Engineer: A tryptophan sits on a helix at this site of the target, a LysR family transcriptional regulator from Candidatus Altarchaeota, possibly just one domain of it.

The target sequence is: MKPRARIWIEDRGKPLFGDGKIALLETIEWFGSMNRAAQEFGMSYLHAQKKIKTLEKRLGVKLVETTVGGKHGGGSKLTGKGRRLIKNYKKFRDEVDAVMQKMWDLLLQRRASPSL

The starting nanobody, numbered sequentially along its chain, is: EVQLVESGGGLVQPGGSLRLSCAASGVTLPVFAMGWFRQAPGKGREFVATHRTLNGESRTNYADSVKGRFTISRDNAGNSVYLQMNSLRAEDTAVYYCLFAIRKGPGSQGLDGYWGQGTQVTVSS

In silico complex, binder last:
Amino acid sequence: MKPRARIWIEDRGKPLFGDGKIALLETIEWFGSMNRAAQEFGMSYLHAQKKIKTLEKRLGVKLVETTVGGKHGGGSKLTGKGRRLIKNYKKFRDEVDAVMQKMWDLLLQRRASPSL
Amino acid sequence: EVQLVESGGGLVQPGGSLRLSCAASGVTLPVFAMGWFRQAPGKGREFVATHRTLNGESRTNYADSVKGRFTISRDNAGNSVYLQMNSLRAEDTAVYYCLFAIRKGPGSQGLDGYWGQGTQVTVSS
């Protein structure tokens, strides 16, 4: 049995980002294009752009760079801060998952010894 | 652990064909998408094609530069992805990488990307 949780980061009492926005940012890096990333998530370019711009405004940093180019030459990539955000969040997520698993395993051991 | 093994690259003349294969092992979680990317010498990695199933339908996307010449497909088990490359041109010369984007859990919005080692495709007369 593996415990699972939905986790998100809040700022000033409002949701800021979680697994979903991190996955969108990572996909932008993989494809080099916000438009193609949006297509994979089944959302419009404008919706994806708004989600990213809102996050950037609330964080006070740029996460995505857009290059204006010719056919097939323009695109999007993450900034250094964008890549660090993904790395740090994924590390945080992995550590939380490990702690949840450890605590779940301890509960199974306590079920074998209920009085302690 | 997820491991990807690519094969099918090689040297081919302009106008020729190649079929790339990518076999995944250790996949125990839902696959969000499978794809092919390429990197030519001195250039960044670029998108070639993706495949995913949405609501029981296959959805594919192609870079404009390969549309009509390349076809992405998968096996029924979903652990292998293929790229049929026809009418090859010198500008298709690159290292080709497969990507599996896999959910972190059955109900998770989170993704992990797994990349193959790359297979060289060289189109030269």
């Amino acid at each position: 049995m593996k415990p699972r949780a939905r986790i998100w980061i809040e700022d000033r009492g409002k949701p800021l980002f979680g697994d979903g926005k991190i996955a969108l940012l990572e996909t932008i890096e993989w494809f080099g294009s916000m438009n193609r990333a949006a297509q994979e998530f089944g959302m419009s370019y404008l919706h994806a752009q708004k989600k990213i711009k809102t996050l950037e405004k609330r964080l006070g940093v740029k996460l995505v760079e857009t290059t204006v180019g010719g056919k097939h030459g323009g695109g999007s990539k993450l900034t250094g801060k964008g890549r660090r955000l993904i790395k740090n969040y994924k590390k945080f997520r992995d550590e939380v998952d490990a702690v949840m698993q450890k605590m779940w395993d301890l509960l199974l051991q306590r079920r074998a010894s209920p009085s302690l | 652990e997820v491991q990807l093994v690519e094969s099918g690259g090689g040297l081919v003349q302009p106008g020729g064909s190649l079929r790339l294969s990518c076999a995944a092992s250790g996949v125990t979680l839902p696959v969000f998408a499978m794809g092919w990317f390429r990197q030519a010498p001195g250039k960044g990695r670029e998108f070639v094609a993706t495949h995913r199933t949405l609501n029981g339908e296959s959805r594919t996307n192609y870079a404009d530069s390969v549309k009509g010449r390349f076809t992405i497909s998968r096996d029924n088990a979903g652990n292998s992805v293929y790229l049929q490359m026809n009418s090859l041109r010198a500008e298709d010369t690159a290292v080709y990488y497969c990507l599996f984007a896999i959910r972190k859990g059955p109900g998770s919005q989170g993704l992990d990307g797994y990349w193959g080692q790359g297979t060289q495709v060289t189109v030269s007369s």

What surrounds that tryptophan?

Analyst: Target W30 lies beside F31, with E40 and F41 further along the chain and D19, K90 and D94 on other helical stretches. All structures and binding changes here are computed predictions, not measurements.

Engineer: The first variant combines T50K and Q109D. Binder T50, in CDR2, touches target F31 and hydrogen-bonds to E40, while Q109, in CDR3, rests against target D19 and G20. Does predicted binding go down?

Analyst: Yes, sharply, and no reliable pose emerges. Lysine may be too long for threonine's place, but the edits cannot be separated.

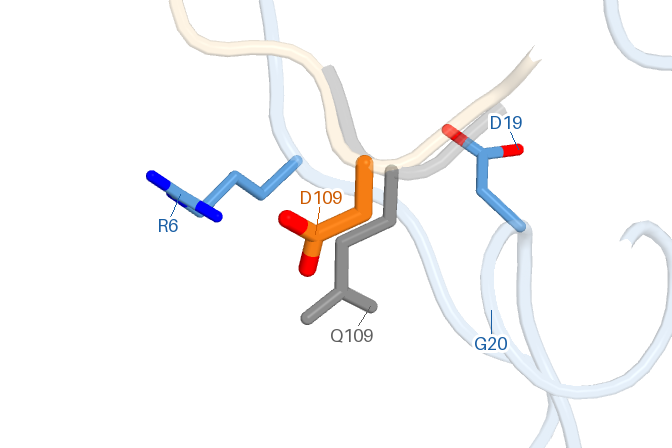
Q109D overlaid on the earlier pose near target R6, D19 and G20, with the old side chain gray, the new one orange and target residues blue. Each close-up shows one of several predicted models, with close polar atoms joined by dashes; the discussion ignores those that don't recur across predictions.

Engineer: Binder F32, in CDR1, lies against target E40 and F41. With F32L, would the modelled hold be firmer?

Analyst: No, far less firm, with no dependable placement. Leucine is hydrophobic too, so the flat ring may be what counts.

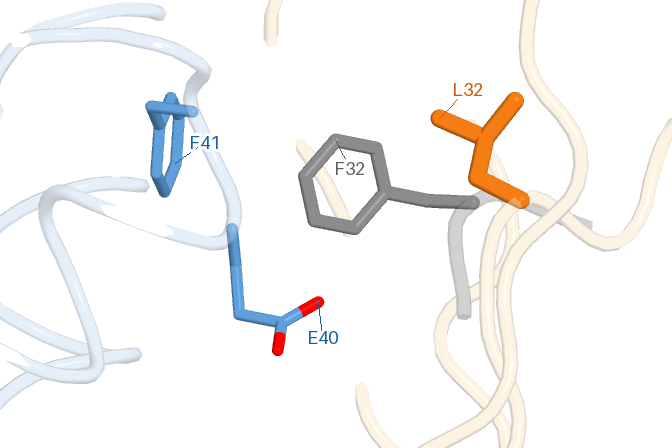
F32L overlaid on the earlier pose, beside target E40 and F41.

Engineer: Is F32S, at the same contact, predicted to help or hurt?

Analyst: It hurts badly, again leaving the pose uncertain. A small, polar serine presumably cannot cover target F41.

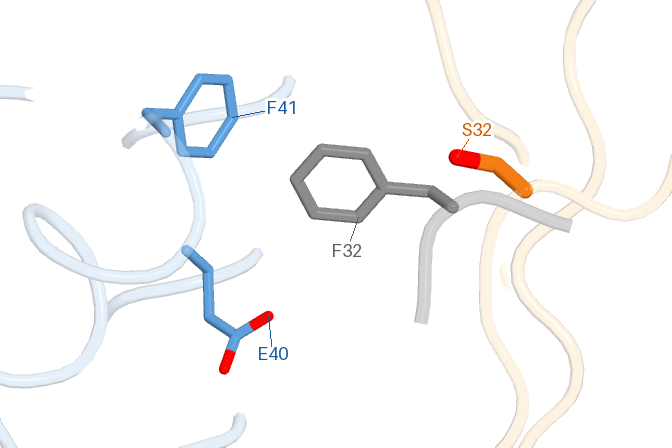
F32S beside target E40 and F41.

Engineer: Binder S108, in CDR3, only grazes target D19. Where does S108K rank in predicted binding?

Analyst: Far below the running best, without a trustworthy pose. Lysine near an aspartate sounds favorable, and the contacts don't explain the loss.

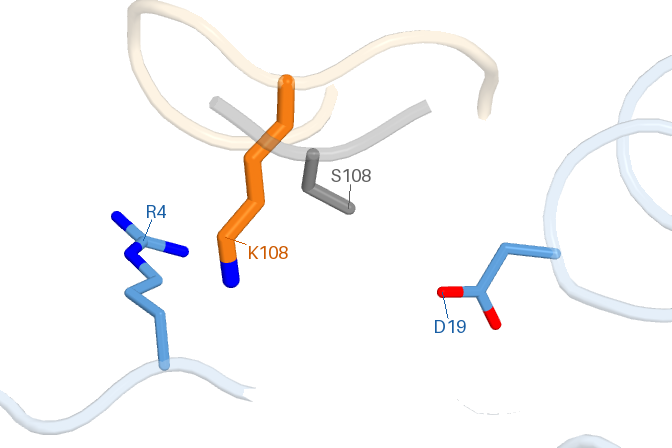
S108K near target R4 and D19.

Engineer: Next, T50K accompanies Q109Y, replacing the threonine at target F31 and E40 and the glutamine at D19 and G20. Does the computed association weaken or strengthen?

Analyst: It weakens greatly, and the pose is unresolved. T50K is a shared suspect with the first variant, though it is never tested alone.

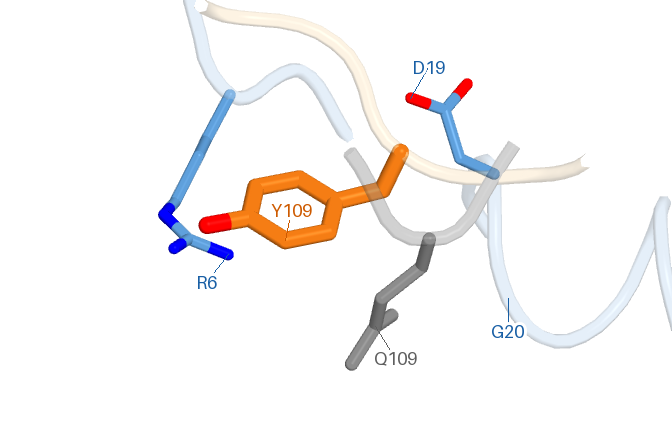
Q109Y overlaid on the earlier pose, near target R6, D19 and G20.

Engineer: Binder G110, in CDR3, just brushes target D19. After G110L, does predicted binding fall?

Analyst: No, it rises substantially, and this becomes the running best. L110 nestles against target D19, I22, Y89 and R93, probably filling hydrophobic space that glycine leaves empty. Binder Q109 also gains a hydrogen bond to the G20 backbone, while framework F47 loses contact with target F31.

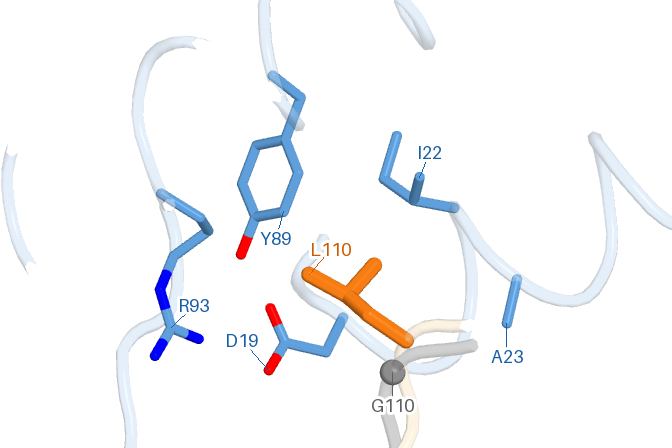
G110L among target D19, I22, A23, Y89 and R93.

Engineer: Binder L111 touches target A23 and W30, its backbone hydrogen-bonding to K90, and binder D112 forms a salt bridge with K90. Would adding L111K and D112P tighten the predicted grip?

Analyst: No, it loosens greatly, with no credible pose. Putting a charge against W30 could be costly, as could losing the bridge and constraining the loop with proline.

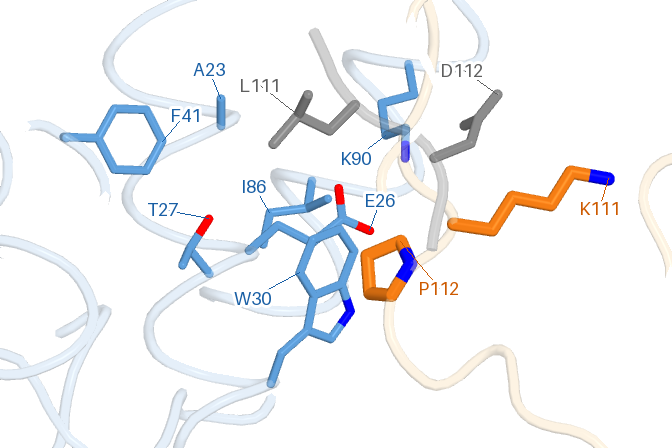
L111K and D112P overlaid on the earlier pose, near target A23, W30 and K90.

Engineer: F32I and D112W replace the ring at target E40 and F41 and the acid at K90. Do they help or hurt the prediction?

Analyst: They hurt severely, and the binder has no clear placement. Either lost interaction might be responsible.

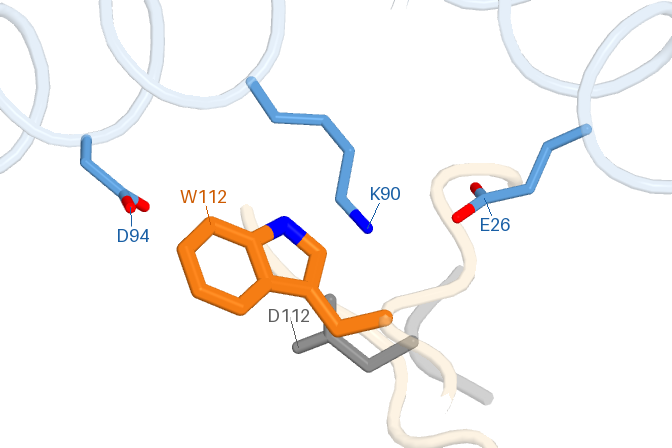
D112W near target E26, K90 and D94.

Engineer: How does F32V alone, at that E40 and F41 contact, rank in modelled binding?

Analyst: Far below the running best. V32 makes no lasting target contact. Binder F47 regains target F31, but Q109 slips off G20 and L111 off A23. Every replacement at 32 so far fits a need for phenylalanine's reach and flat face.

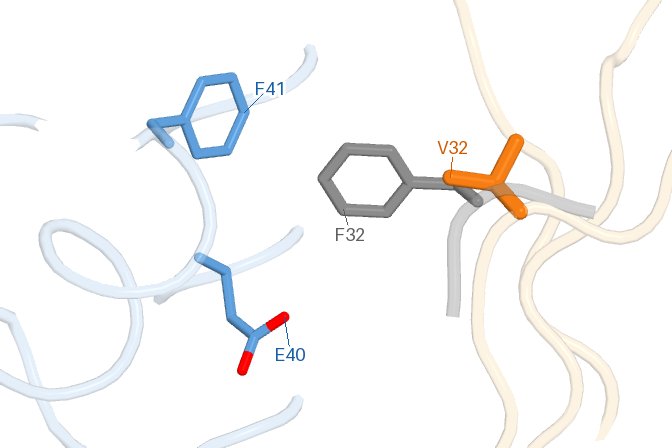
F32V beside target E40 and F41.

Engineer: Binder L99, in CDR3, leans on target W30. Does L99Y weaken or strengthen the predicted association?

Analyst: It weakens it. Y99 still touches W30 and hydrogen-bonds to its backbone, but the pose shifts. Binder F32 leaves target E40 and F41 for T27, and framework F37 loses W30, although F47 picks up F31 and G32. The larger ring seems to displace established contacts.

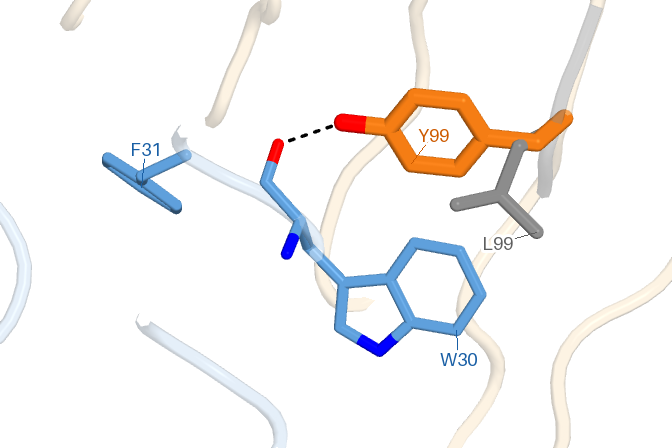
L99Y by target W30 and F31, with the old binder overlaid on the new pose.

Engineer: Now L99Y comes with Q109Y, changing the leucine on target W30 and the glutamine at D19 and G20. Does computed binding drop?

Analyst: Yes, steeply. Y99 now touches target F31, and Y109 stays against D19 and G20 without the hydrogen bond. Binder L111 loses A23 and framework W115 loses W30. The drop exceeds that of L99Y alone, suggesting that Y109 adds a cost here.

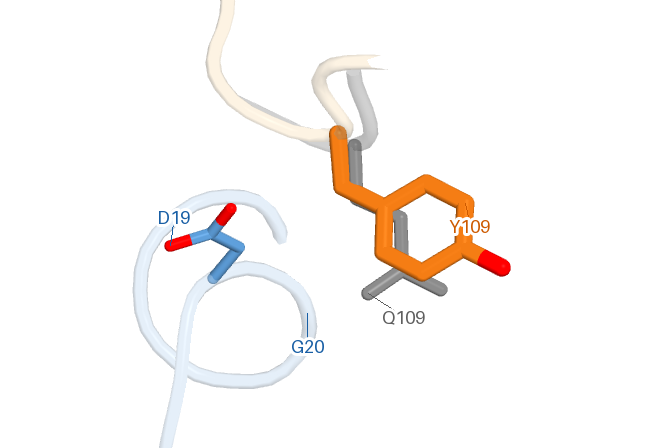
Q109Y beside target D19 and G20.

Engineer: D112R reverses the binder charge that pairs with target K90. Would the predicted hold be firmer?

Analyst: No, less firm. R112 bridges to target D94 instead, and binder K104 gains a bridge to D97. These apparently don't compensate for losing the K90 pairing.

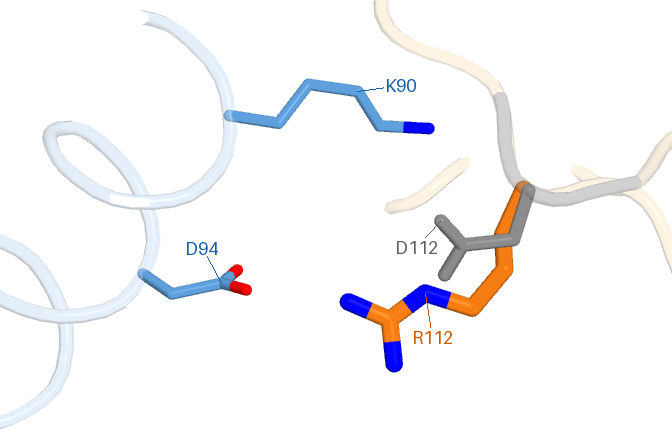
D112R near target K90 and D94.

Engineer: F32L returns with G113R, changing the ring at target E40 and F41 and a CDR3 glycine that skims W30. Is the pair expected to help or hurt?

Analyst: It hurts heavily, yielding no reliable pose. F32L alone is already damaging, so this says little about G113R.

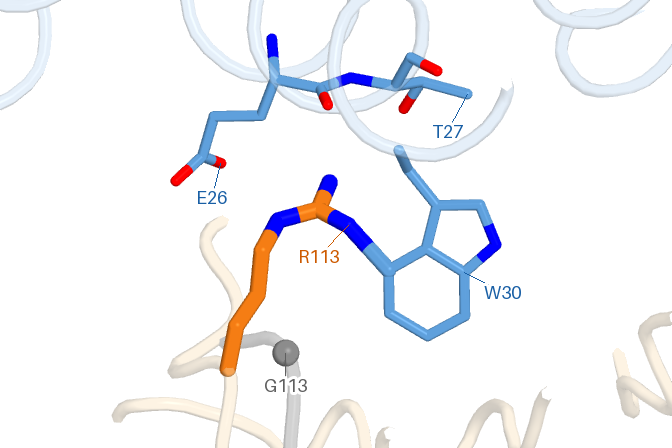
G113R near target E26, T27 and W30.

Engineer: Binder K104, in CDR3, forms a salt bridge with target D94, and G113 sits at the edge of W30. Where does K104L with G113L rank in predicted binding?

Analyst: Far below the running best, with its placement uncertain. The lost bridge or crowding near W30 could each explain it.

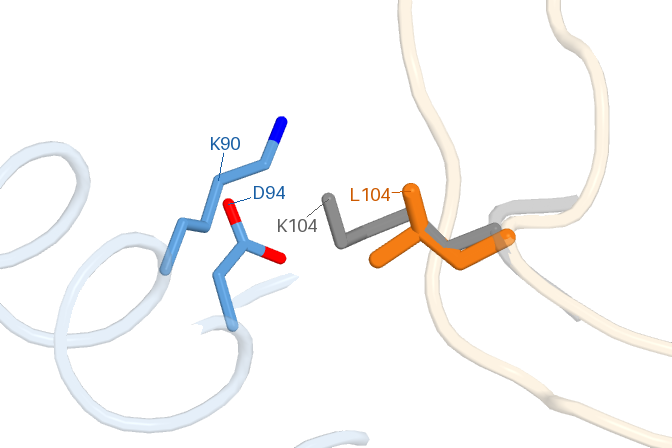
K104L overlaid on the earlier pose, near target K90 and D94.

Engineer: Binder R52, in CDR2, hydrogen-bonds to the backbone of target E40. Does R52P weaken or strengthen the modelled association?

Analyst: It weakens it greatly. P52 touches E40 but cannot donate that bond, which may be why the pose shifts. Binder F32 trades target F41 for T27, F47 trades R36 for F31, and A33 reaches F31 as F37 leaves it.

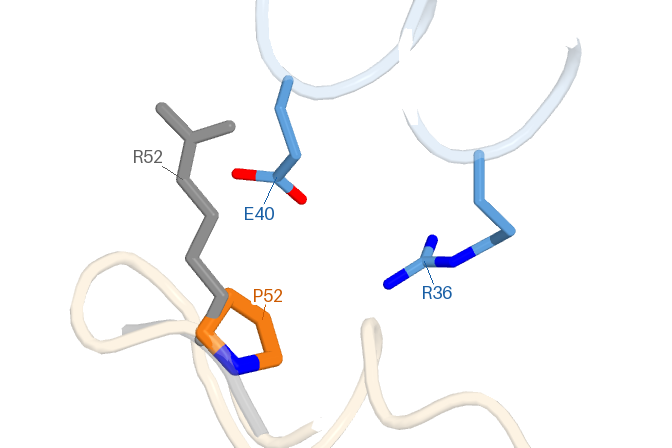
R52P near target R36 and E40, with the old binder overlaid on the new pose.

Engineer: K104R and Q109E change the lysine bridging to target D94 and the glutamine that touches D19 and hydrogen-bonds to G20. Does predicted binding go down?

Analyst: No, it goes up, and both edits are kept. R104 retains the D94 bridge and lies against target K90 despite their like charges. E109 stays on D19 and G20 without the hydrogen bond, and binder F47 regains F31. Arginine's broader contact may help, but neither edit can be credited alone.

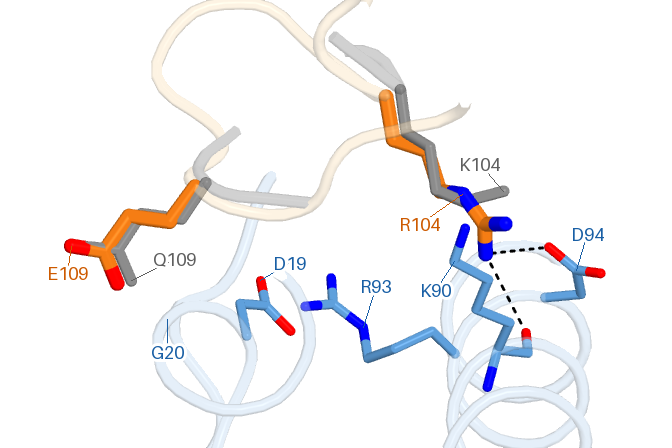
Q109E and K104R near target D19, G20, K90, R93 and D94.

Engineer: Which design is best overall?

Analyst: That one, carrying K104R, Q109E and G110L. Its predicted binding is far better than the start's, with moderate confidence in the interface.

Its sequence is: EVQLVESGGGLVQPGGSLRLSCAASGVTLPVFAMGWFRQAPGKGREFVATHRTLNGESRTNYADSVKGRFTISRDNAGNSVYLQMNSLRAEDTAVYYCLFAIRRGPGSELLDGYWGQGTQVTVSS

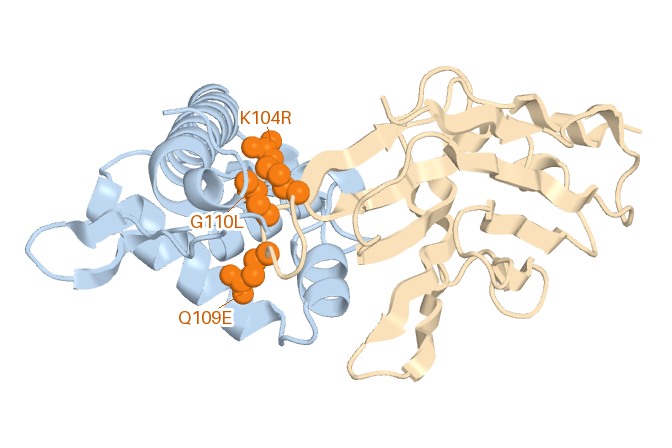
The final complex, with the target pale blue, the binder pale orange and side chains that differ from the start as orange spheres.

Engineer: So what does this target want from a binder?

Analyst: The predictions favor hydrophobic cover on its helices: leucine at binder 110 against target I22 and Y89, phenylalanine at 32 against E40 and F41, and L99, A101, L111 and W115 around W30. Framework F37 and F47 cover target F31. Around these, they favor hydrogen-bond donors to target E40 at binder 50, 52 and 61, an acid at 112 for K90, and a base at 104 for D94.

They disfavor smaller, nonaromatic side chains at 32, tyrosine at 99, proline at 52, lysine at 108 and charge reversal at 112. Lysine at 50 or 111, tyrosine at 109 and bulk at 113 are less certain hazards, since they appear only alongside other edits.